Fitting a minibinder to an Aspergillus DUF262 protein

The surface this binder covers is a patch of helices and neighbouring loops on a DUF262 domain-containing protein from Aspergillus. It mixes hydrophobic side chains with small polar ones and many charged ones, mostly acidic.

Target sequence: MRGGRMWRRSARCIHQFGWKRPQCHCKSKEQTMSYYLSMVISGEGKDPRHRSHWAFAIHQPAQVIGDLLHVRPIDLGRLWYEFEHRSDSDLILVDAIGLAKIADLDGSQRLQAISVIRDETAPKDGVRRCQDWVFSALIALEVEELVPAGTSELWKGLMGRTATEVEKVVGPEWTSFRGCQSSLR

Starting minibinder, 69 residues: MFGLRRASARGFKDLEELRQEYRRERESIRAALRNGEISEAKAEKLLRRLRLEFFYIKRDIRERERAAQ

The two are predicted to dock like this:
């Protein structure tokens, strides 16, 4: 038997290196696959008038391609937003700082989470922005038990904080994208 | 009249009862919108209020449960 040393992966960039989309030929395998529901944080958000962008991601562990679900502005002067769902999307958004894991989902819970998030009306009241919409969606997800109890309280407390502050609170569930953007831009 | 009929954690046995009442009230608001009884702006305001009611009552139920441990 060979007792080689355990190789440690670099933690600097997680979206590299021949990640392949699995092809599943069995419906029961898809329904039992593990997914993460995560929050992708873009922009540092130091200026309170220009908060970080928050986007939901549903992806398999260690993959940086998956479902992206968020609202994006269609009129910043009015604060009007439109919901966008992108399948098989690169989760490293422009100015992405990192990703915070929120929950583990199975395949049926993934589909339910997508439906719940899609049903949250995008902001068009001239007051709410993307983080407000995310908070409302987290409440809806918590009602359906798709995220841990207390998730909506945690993220409400993070609204308006910098990505650095969010990273500190999230702790071990944080994955940093710092350093990955410079090689791709 | 829209909203959770019981305004406090004392009115709910547990979180499941709260969730059931929340889902029922959410559908009532959505039905009123579909039927033209309220505007989109009104429905959005009512749904936001309902989510906040759920959020705060849920926190109070959880605190009650911890205190009773």
């Amino acid at each position: 038997m060979r007792g080689g040393r355990m190789w440690r992966r670099s933690a600097r960039c997680i979206h590299q290196f021949g990640w392949k989309r699995p092809q599943c030929h069995c419906k029961s395998k898809e329904q039992t696959m593990s997914y993460y529901l995560s929050m992708v944080i873009s922009g540092e958000g130091k200026d309170p008038r220009h908060r970080s962008h928050w986007a939901f991601a549903i992806h398999q562990p260690a993959q940086v391609i998956g479902d992206l679900l968020h609202v994006r502005p269609i009129d910043l002067g009015r604060l009007w937003y439109e919901f966008e769902h992108r399948s098989d999307s690169d989760l490293i958004l422009v100015d992405a700082i990192g990703l915070a894991k929120i929950a583990d989902l199975d395949g049926s819970q993934r589909l339910q989470a997508i439906s719940v998030i899609r049903d949250e009306t995008a902001p068009k009241d001239g007051v709410r922005r993307c983080q407000d919409w995310v908070f409302s969606a987290l409440i809806a997800l918590e009602v359906e038990e798709l995220v841990p109890a207390g998730t909506s309280e945690l993220w409400k407390g993070l609204m308006g904080r910098t990505a650095t502050e969010v990273e500190k609170v999230v702790g071990p569930e944080w994955t940093s994208f710092r350093g990955c953007q410079s090689s791709l831009r | 009249m829209f909203g959770l009929r019981r305004a406090s954690a004392r009115g709910f046995k547990d979180l499941e009862e709260l969730r059931q009442e929340y889902r029922r009230e959410r559908e009532s608001i959505r039905a009123a919108l579909r039927n033209g009884e309220i505007s989109e702006a009104k429905a959005e305001k009512l749904l936001r209020r309902l989510r906040l009611e759920f959020f705060y009552i849920k926190r109070d139920i959880r605190e009650r449960e911890r205190a009773a441990q």

All structures and binding effects described here come from computation, not experiment. Every mutation is in the binder, and each variant is compared with the current lead, the best design so far.

Q: Leu47 lies in helix 2, and its contacts are unknown because the starting design cannot be placed reliably on the target. What is the predicted effect of p.Leu47His on binding?

A: Improvement. His47 holds no lasting contact with the target, so contacts do not explain the gain. This variant becomes the current lead.

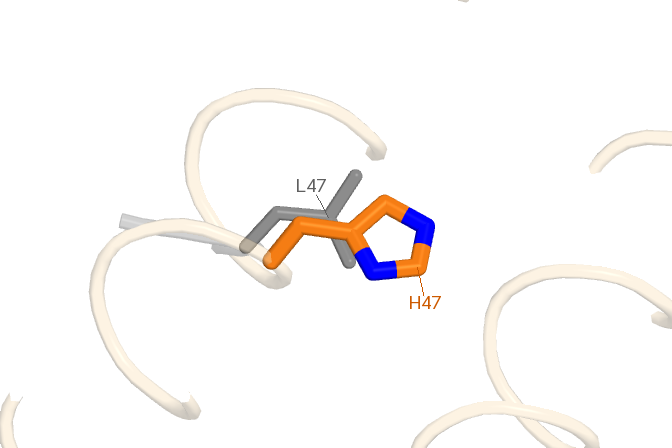
The site of p.Leu47His, with the old side chain gray and the new one orange; target residues, blue in other close-ups, are too distant to draw. In every panel, a dashed line is a polar contact in that particular model; the description keeps to bonds found in a majority of the models.

Q: Phe55, in helix 2, rests against the target's Phe135, Ile139, Ser152, Glu153 and Lys156. Is p.Phe55Val predicted to bind worse than the current lead?

A: Yes, far worse. The binder no longer has a dependable placement, probably because the short, branched valine cannot span the surface the ring covers. Phe55 stays.

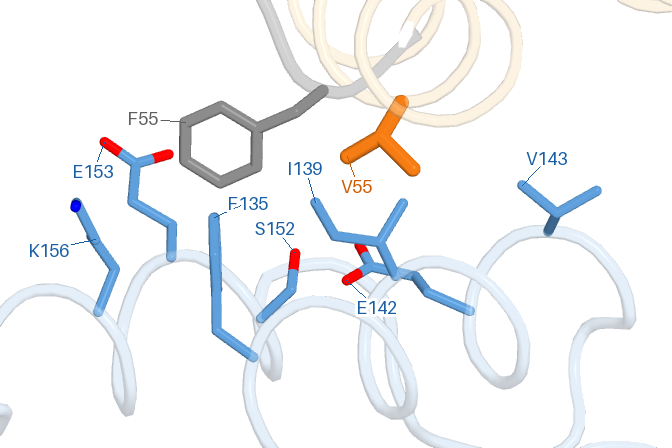
p.Phe55Val with target Phe135, Ile139, Glu142, Val143, Ser152, Glu153 and Lys156.

Q: Arg26, in helix 1, forms a salt bridge with target Glu144. Does p.Arg26Lys improve modelled binding?

A: No, it is predicted to bind worse, and its position on the target becomes uncertain. Lysine keeps the charge, so this lead may depend on arginine's longer reach. Arg26 stays.

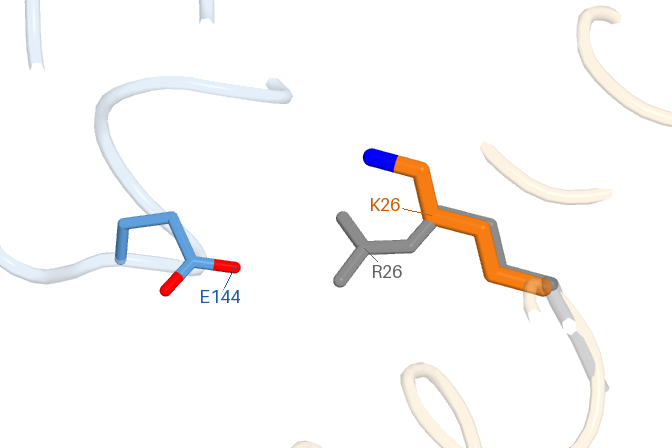
p.Arg26Lys with target Glu144.

Q: Arg48, in helix 2, lies against target Arg128, bringing two positive charges together. Is p.Arg48Glu positive, negative or null for predicted affinity?

A: Negative, most likely, so it is dropped. Glu48 finds no steady partner, and contacts shift elsewhere. Reversing the charge may just exchange one repulsion for another on this largely acidic surface.

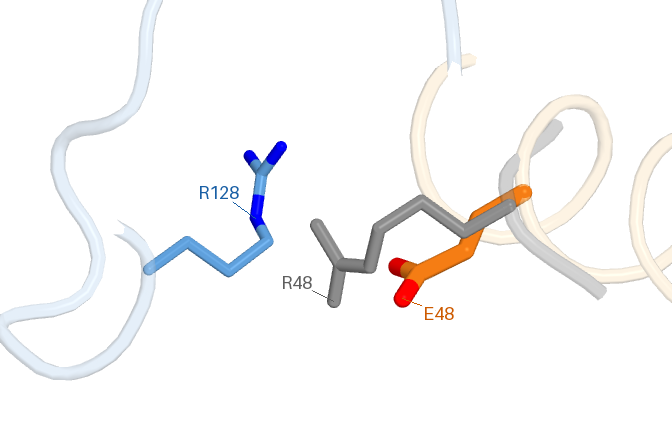
p.Arg48Glu with target Arg128.

Q: Arg51, in helix 2, touches target Glu120, Ser136 and Ile139, with a salt bridge to the first and a hydrogen bond to the second. True or false: p.Arg51Leu is expected to bind less tightly than the current lead.

A: False; predicted binding tightens, and the mutation is kept. Leu51 nestles against target Ser136, Ile139 and Ala140, while binder His47 gains a hydrogen bond to target Glu120. Nonpolar packing seems to suit this spot better than a long, charged side chain.

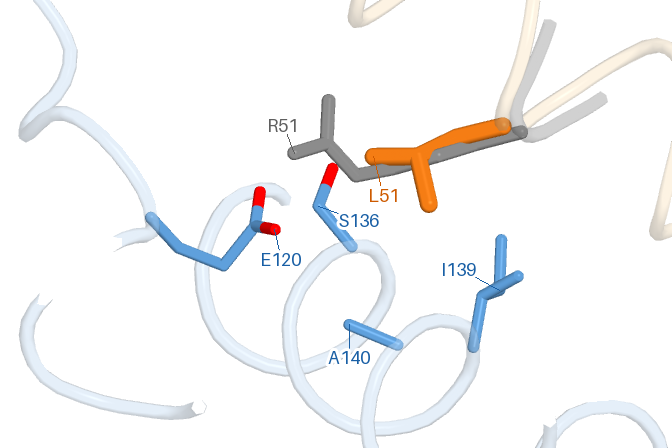
p.Arg51Leu with target Glu120, Ser136, Ile139 and Ala140.

Q: Binder Phe55 still covers target Phe135, Ile139, Ser152, Glu153 and Lys156. Which word describes the computed effect of p.Phe55His on binding?

A: Decline, and a large one. No convincing bound arrangement emerges. Histidine is aromatic, but probably too small and polar for this site, so Phe55 remains.

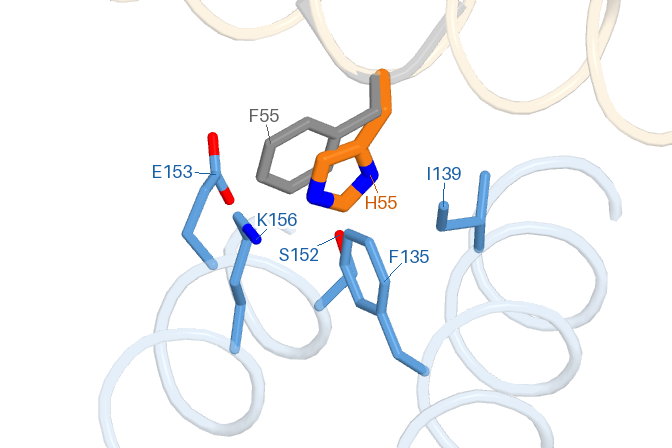
p.Phe55His, overlaid on the earlier design's pose, with target Phe135, Ile139, Ser152, Glu153 and Lys156.

Q: Binder Arg48 still sits beside the like charge of target Arg128. Is p.Arg48Gln worse in predicted binding than the current lead?

A: No, it is better, and it is carried forward. Gln48 hydrogen-bonds to target Ser136, while binder Leu52 and Arg62 now touch target Phe135 and Ala149, respectively. A neutral amide plausibly relieves the repulsion without adding negative charge.

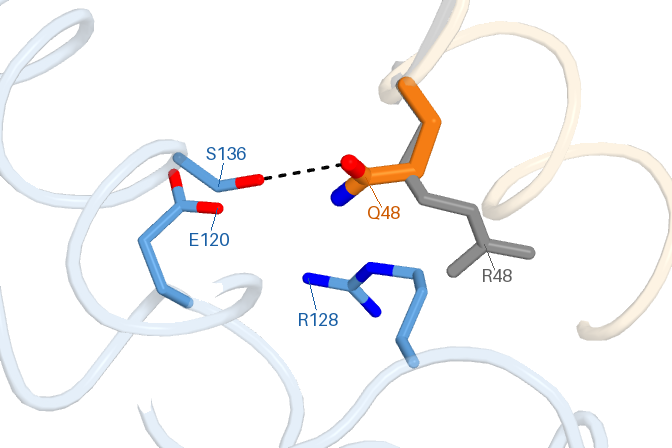
p.Arg48Gln with target Glu120, Arg128 and Ser136.

Q: Tyr22, in helix 1, leans on target Val143. Does p.Tyr22Phe make the modelled binding stronger?

A: Yes, predicted binding goes up, and Phe22 joins the lead. It touches the same valine, so the contacts offer no clear explanation. Losing the hydroxyl may make the ring easier to bury.

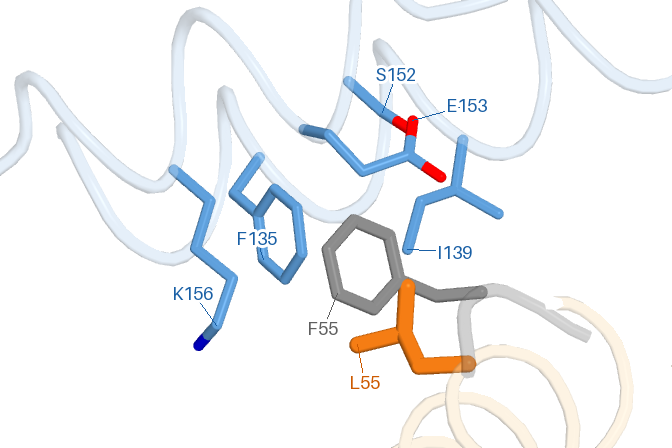
p.Phe55Leu with target Phe135, Ile139, Ser152, Glu153 and Lys156.



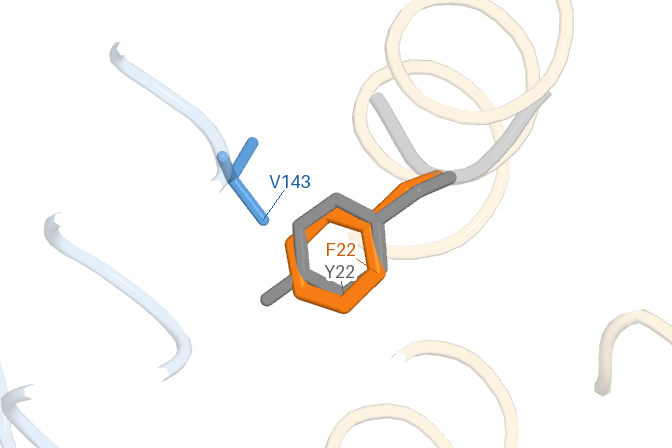
p.Tyr22Phe with target Val143.

Q: One variant precedes that change at position 22, and is made from the lead that still has Tyr22. It alters binder Phe55, whose ring meets target Phe135, Ile139, Ser152, Glu153 and Lys156. Is p.Phe55Leu positive, negative or null for computed affinity?

A: Most likely negative, and strongly so. The binder cannot be placed reliably, suggesting that hydrophobicity without a broad, flat ring is insufficient. Phe55 is retained.

Q: In the lead carrying Phe22, binder Arg26 pairs with target Glu144. True or false: p.Arg26Lys is predicted to bind less tightly than this lead.

A: False; predicted binding is roughly equal, and Arg26 stays. Binder Lys26 and Arg30 both form salt bridges with target Asp119, while binder Glu44 and Gln48 lose some contacts. The new pairs may offset the losses. A mutation that hurt an earlier lead can thus be tolerated in another.

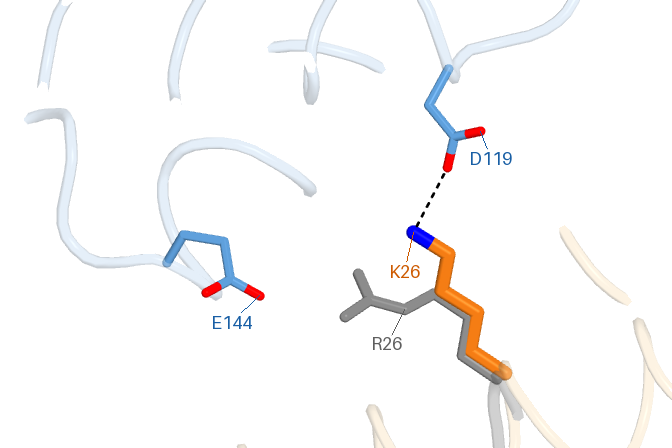
p.Arg26Lys with target Asp119 and Glu144.

Q: Arg66, near the end of helix 2, has no persistent target contact. What is the predicted binding consequence of p.Arg66Ala?

A: None. Ala66 also lacks a partner, suggesting that the position lies outside the interface. The lead is unchanged.

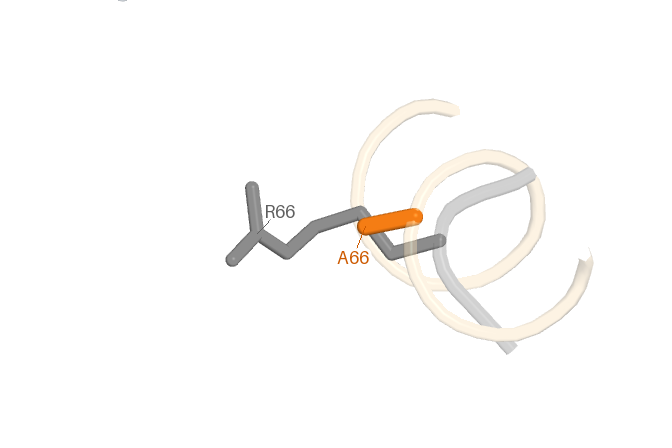
p.Arg66Ala, with no target residue near enough to draw.

Q: Glu44, in helix 2, touches target Thr121 and forms a salt bridge with Arg128, but lies near the negative Glu120. Is p.Glu44Asn expected to bind worse than the current lead?

A: No, they are comparable, and Glu44 stays. Asn44 keeps only the contact with target Thr121. Losing an attraction and a repulsion together may cancel out.

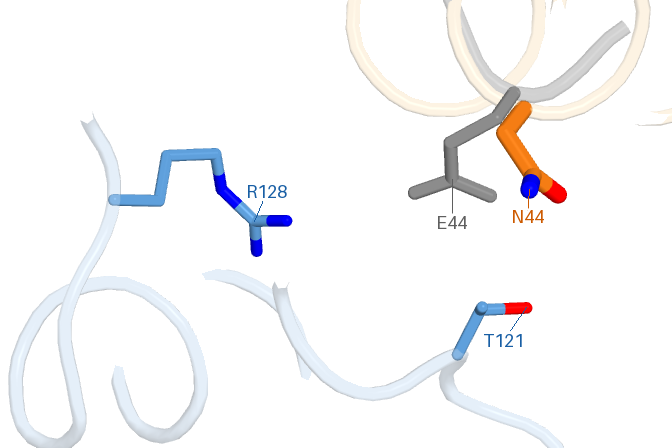
p.Glu44Asn with target Thr121 and Arg128.

Q: Binder Gln48 now rests on target Arg128 and hydrogen-bonds to it, Glu120 and Ser136. Does p.Gln48Glu improve computed binding?

A: No, it is predicted to bind worse, so Gln48 stays. Glu48 gains a salt bridge with target Arg128 but loses the bonds to Glu120 and Ser136. Glutamate lacks the amide's hydrogen-bond donor and is probably repelled by target Glu120, which also fits its earlier result here.

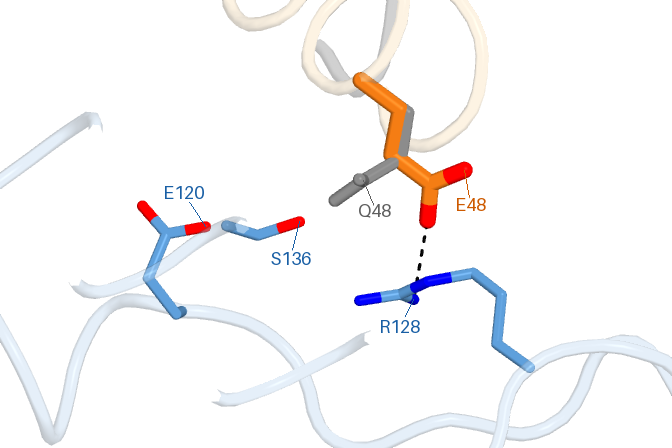
p.Gln48Glu with target Glu120, Arg128 and Ser136.

Q: Phe54, in helix 2, presses against target Ile139 and Val143. Would you rate p.Phe54Leu positive, negative or null for predicted affinity?

A: Negative, most likely, and by a wide margin. Leu54 touches the same two residues, and several polar contacts rearrange elsewhere, so the size of the loss is not obvious from contacts. Leucine may fill the space less completely. Phe54 stays.

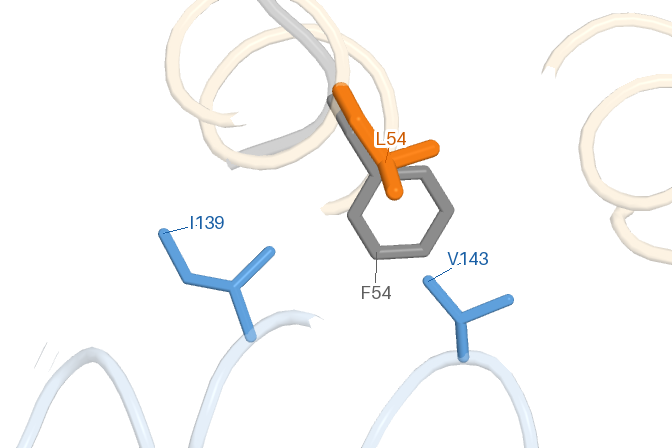
p.Phe54Leu with target Ile139 and Val143.

Q: Lys58, in helix 2, forms salt bridges with target Glu142 and Glu153 and a hydrogen bond with Ser152. True or false: p.Lys58Ser is modelled to bind less tightly than the current lead.

A: False; it is predicted to bind more tightly and is kept. Ser58 makes no steady target contact, but binder Arg62 gains a salt bridge with target Glu142. The smaller side chain may give that arginine room to take over.

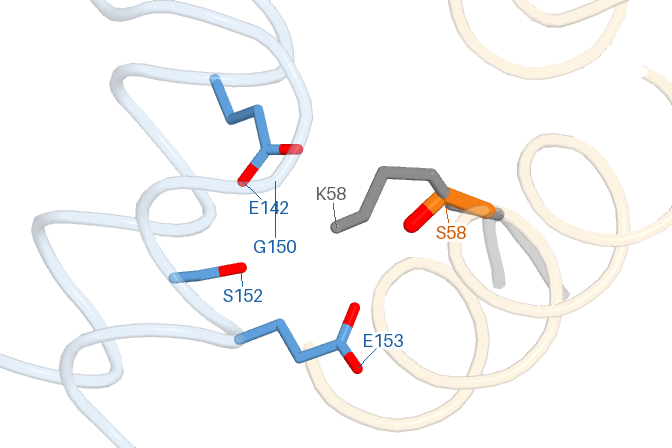
p.Lys58Ser with target Glu142, Gly150, Ser152 and Glu153.

The best design overall combines p.Tyr22Phe, p.Leu47His, p.Arg48Gln, p.Arg51Leu and p.Lys58Ser. It is predicted to bind far better than the start, with a confidently modelled interface.

Final sequence: MFGLRRASARGFKDLEELRQEFRRERESIRAALRNGEISEAKAEKLHQRLLLEFFYISRDIRERERAAQ

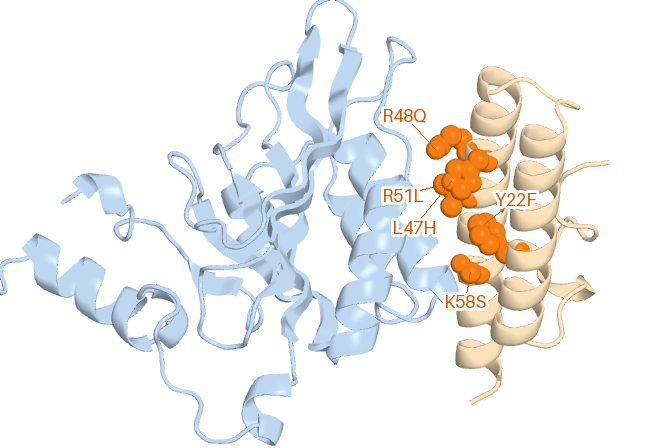
The final complex, with the target pale blue, the binder pale orange and the side chains that differ from the start as orange spheres.

For this target, the predictions favor a hydrophobic centre. Binder Phe55 spans target Phe135, Ile139 and their neighbours, while Phe54 covers target Ile139 and Val143. Binder Leu51, Leu52 and Phe22 extend that packing.

Around the centre, they favor hydrogen-bonding side chains, His47 and Gln48, facing target Glu120. Binder arginines 19, 23, 26 and 62 pair with the target's acidic rim of Glu142, Glu144, Glu145 and Glu153, and a small serine is preferred to lysine at binder position 58. The changes to avoid are smaller replacements for Phe54 or Phe55, a charge of either sign at position 48, and arginine in place of Leu51.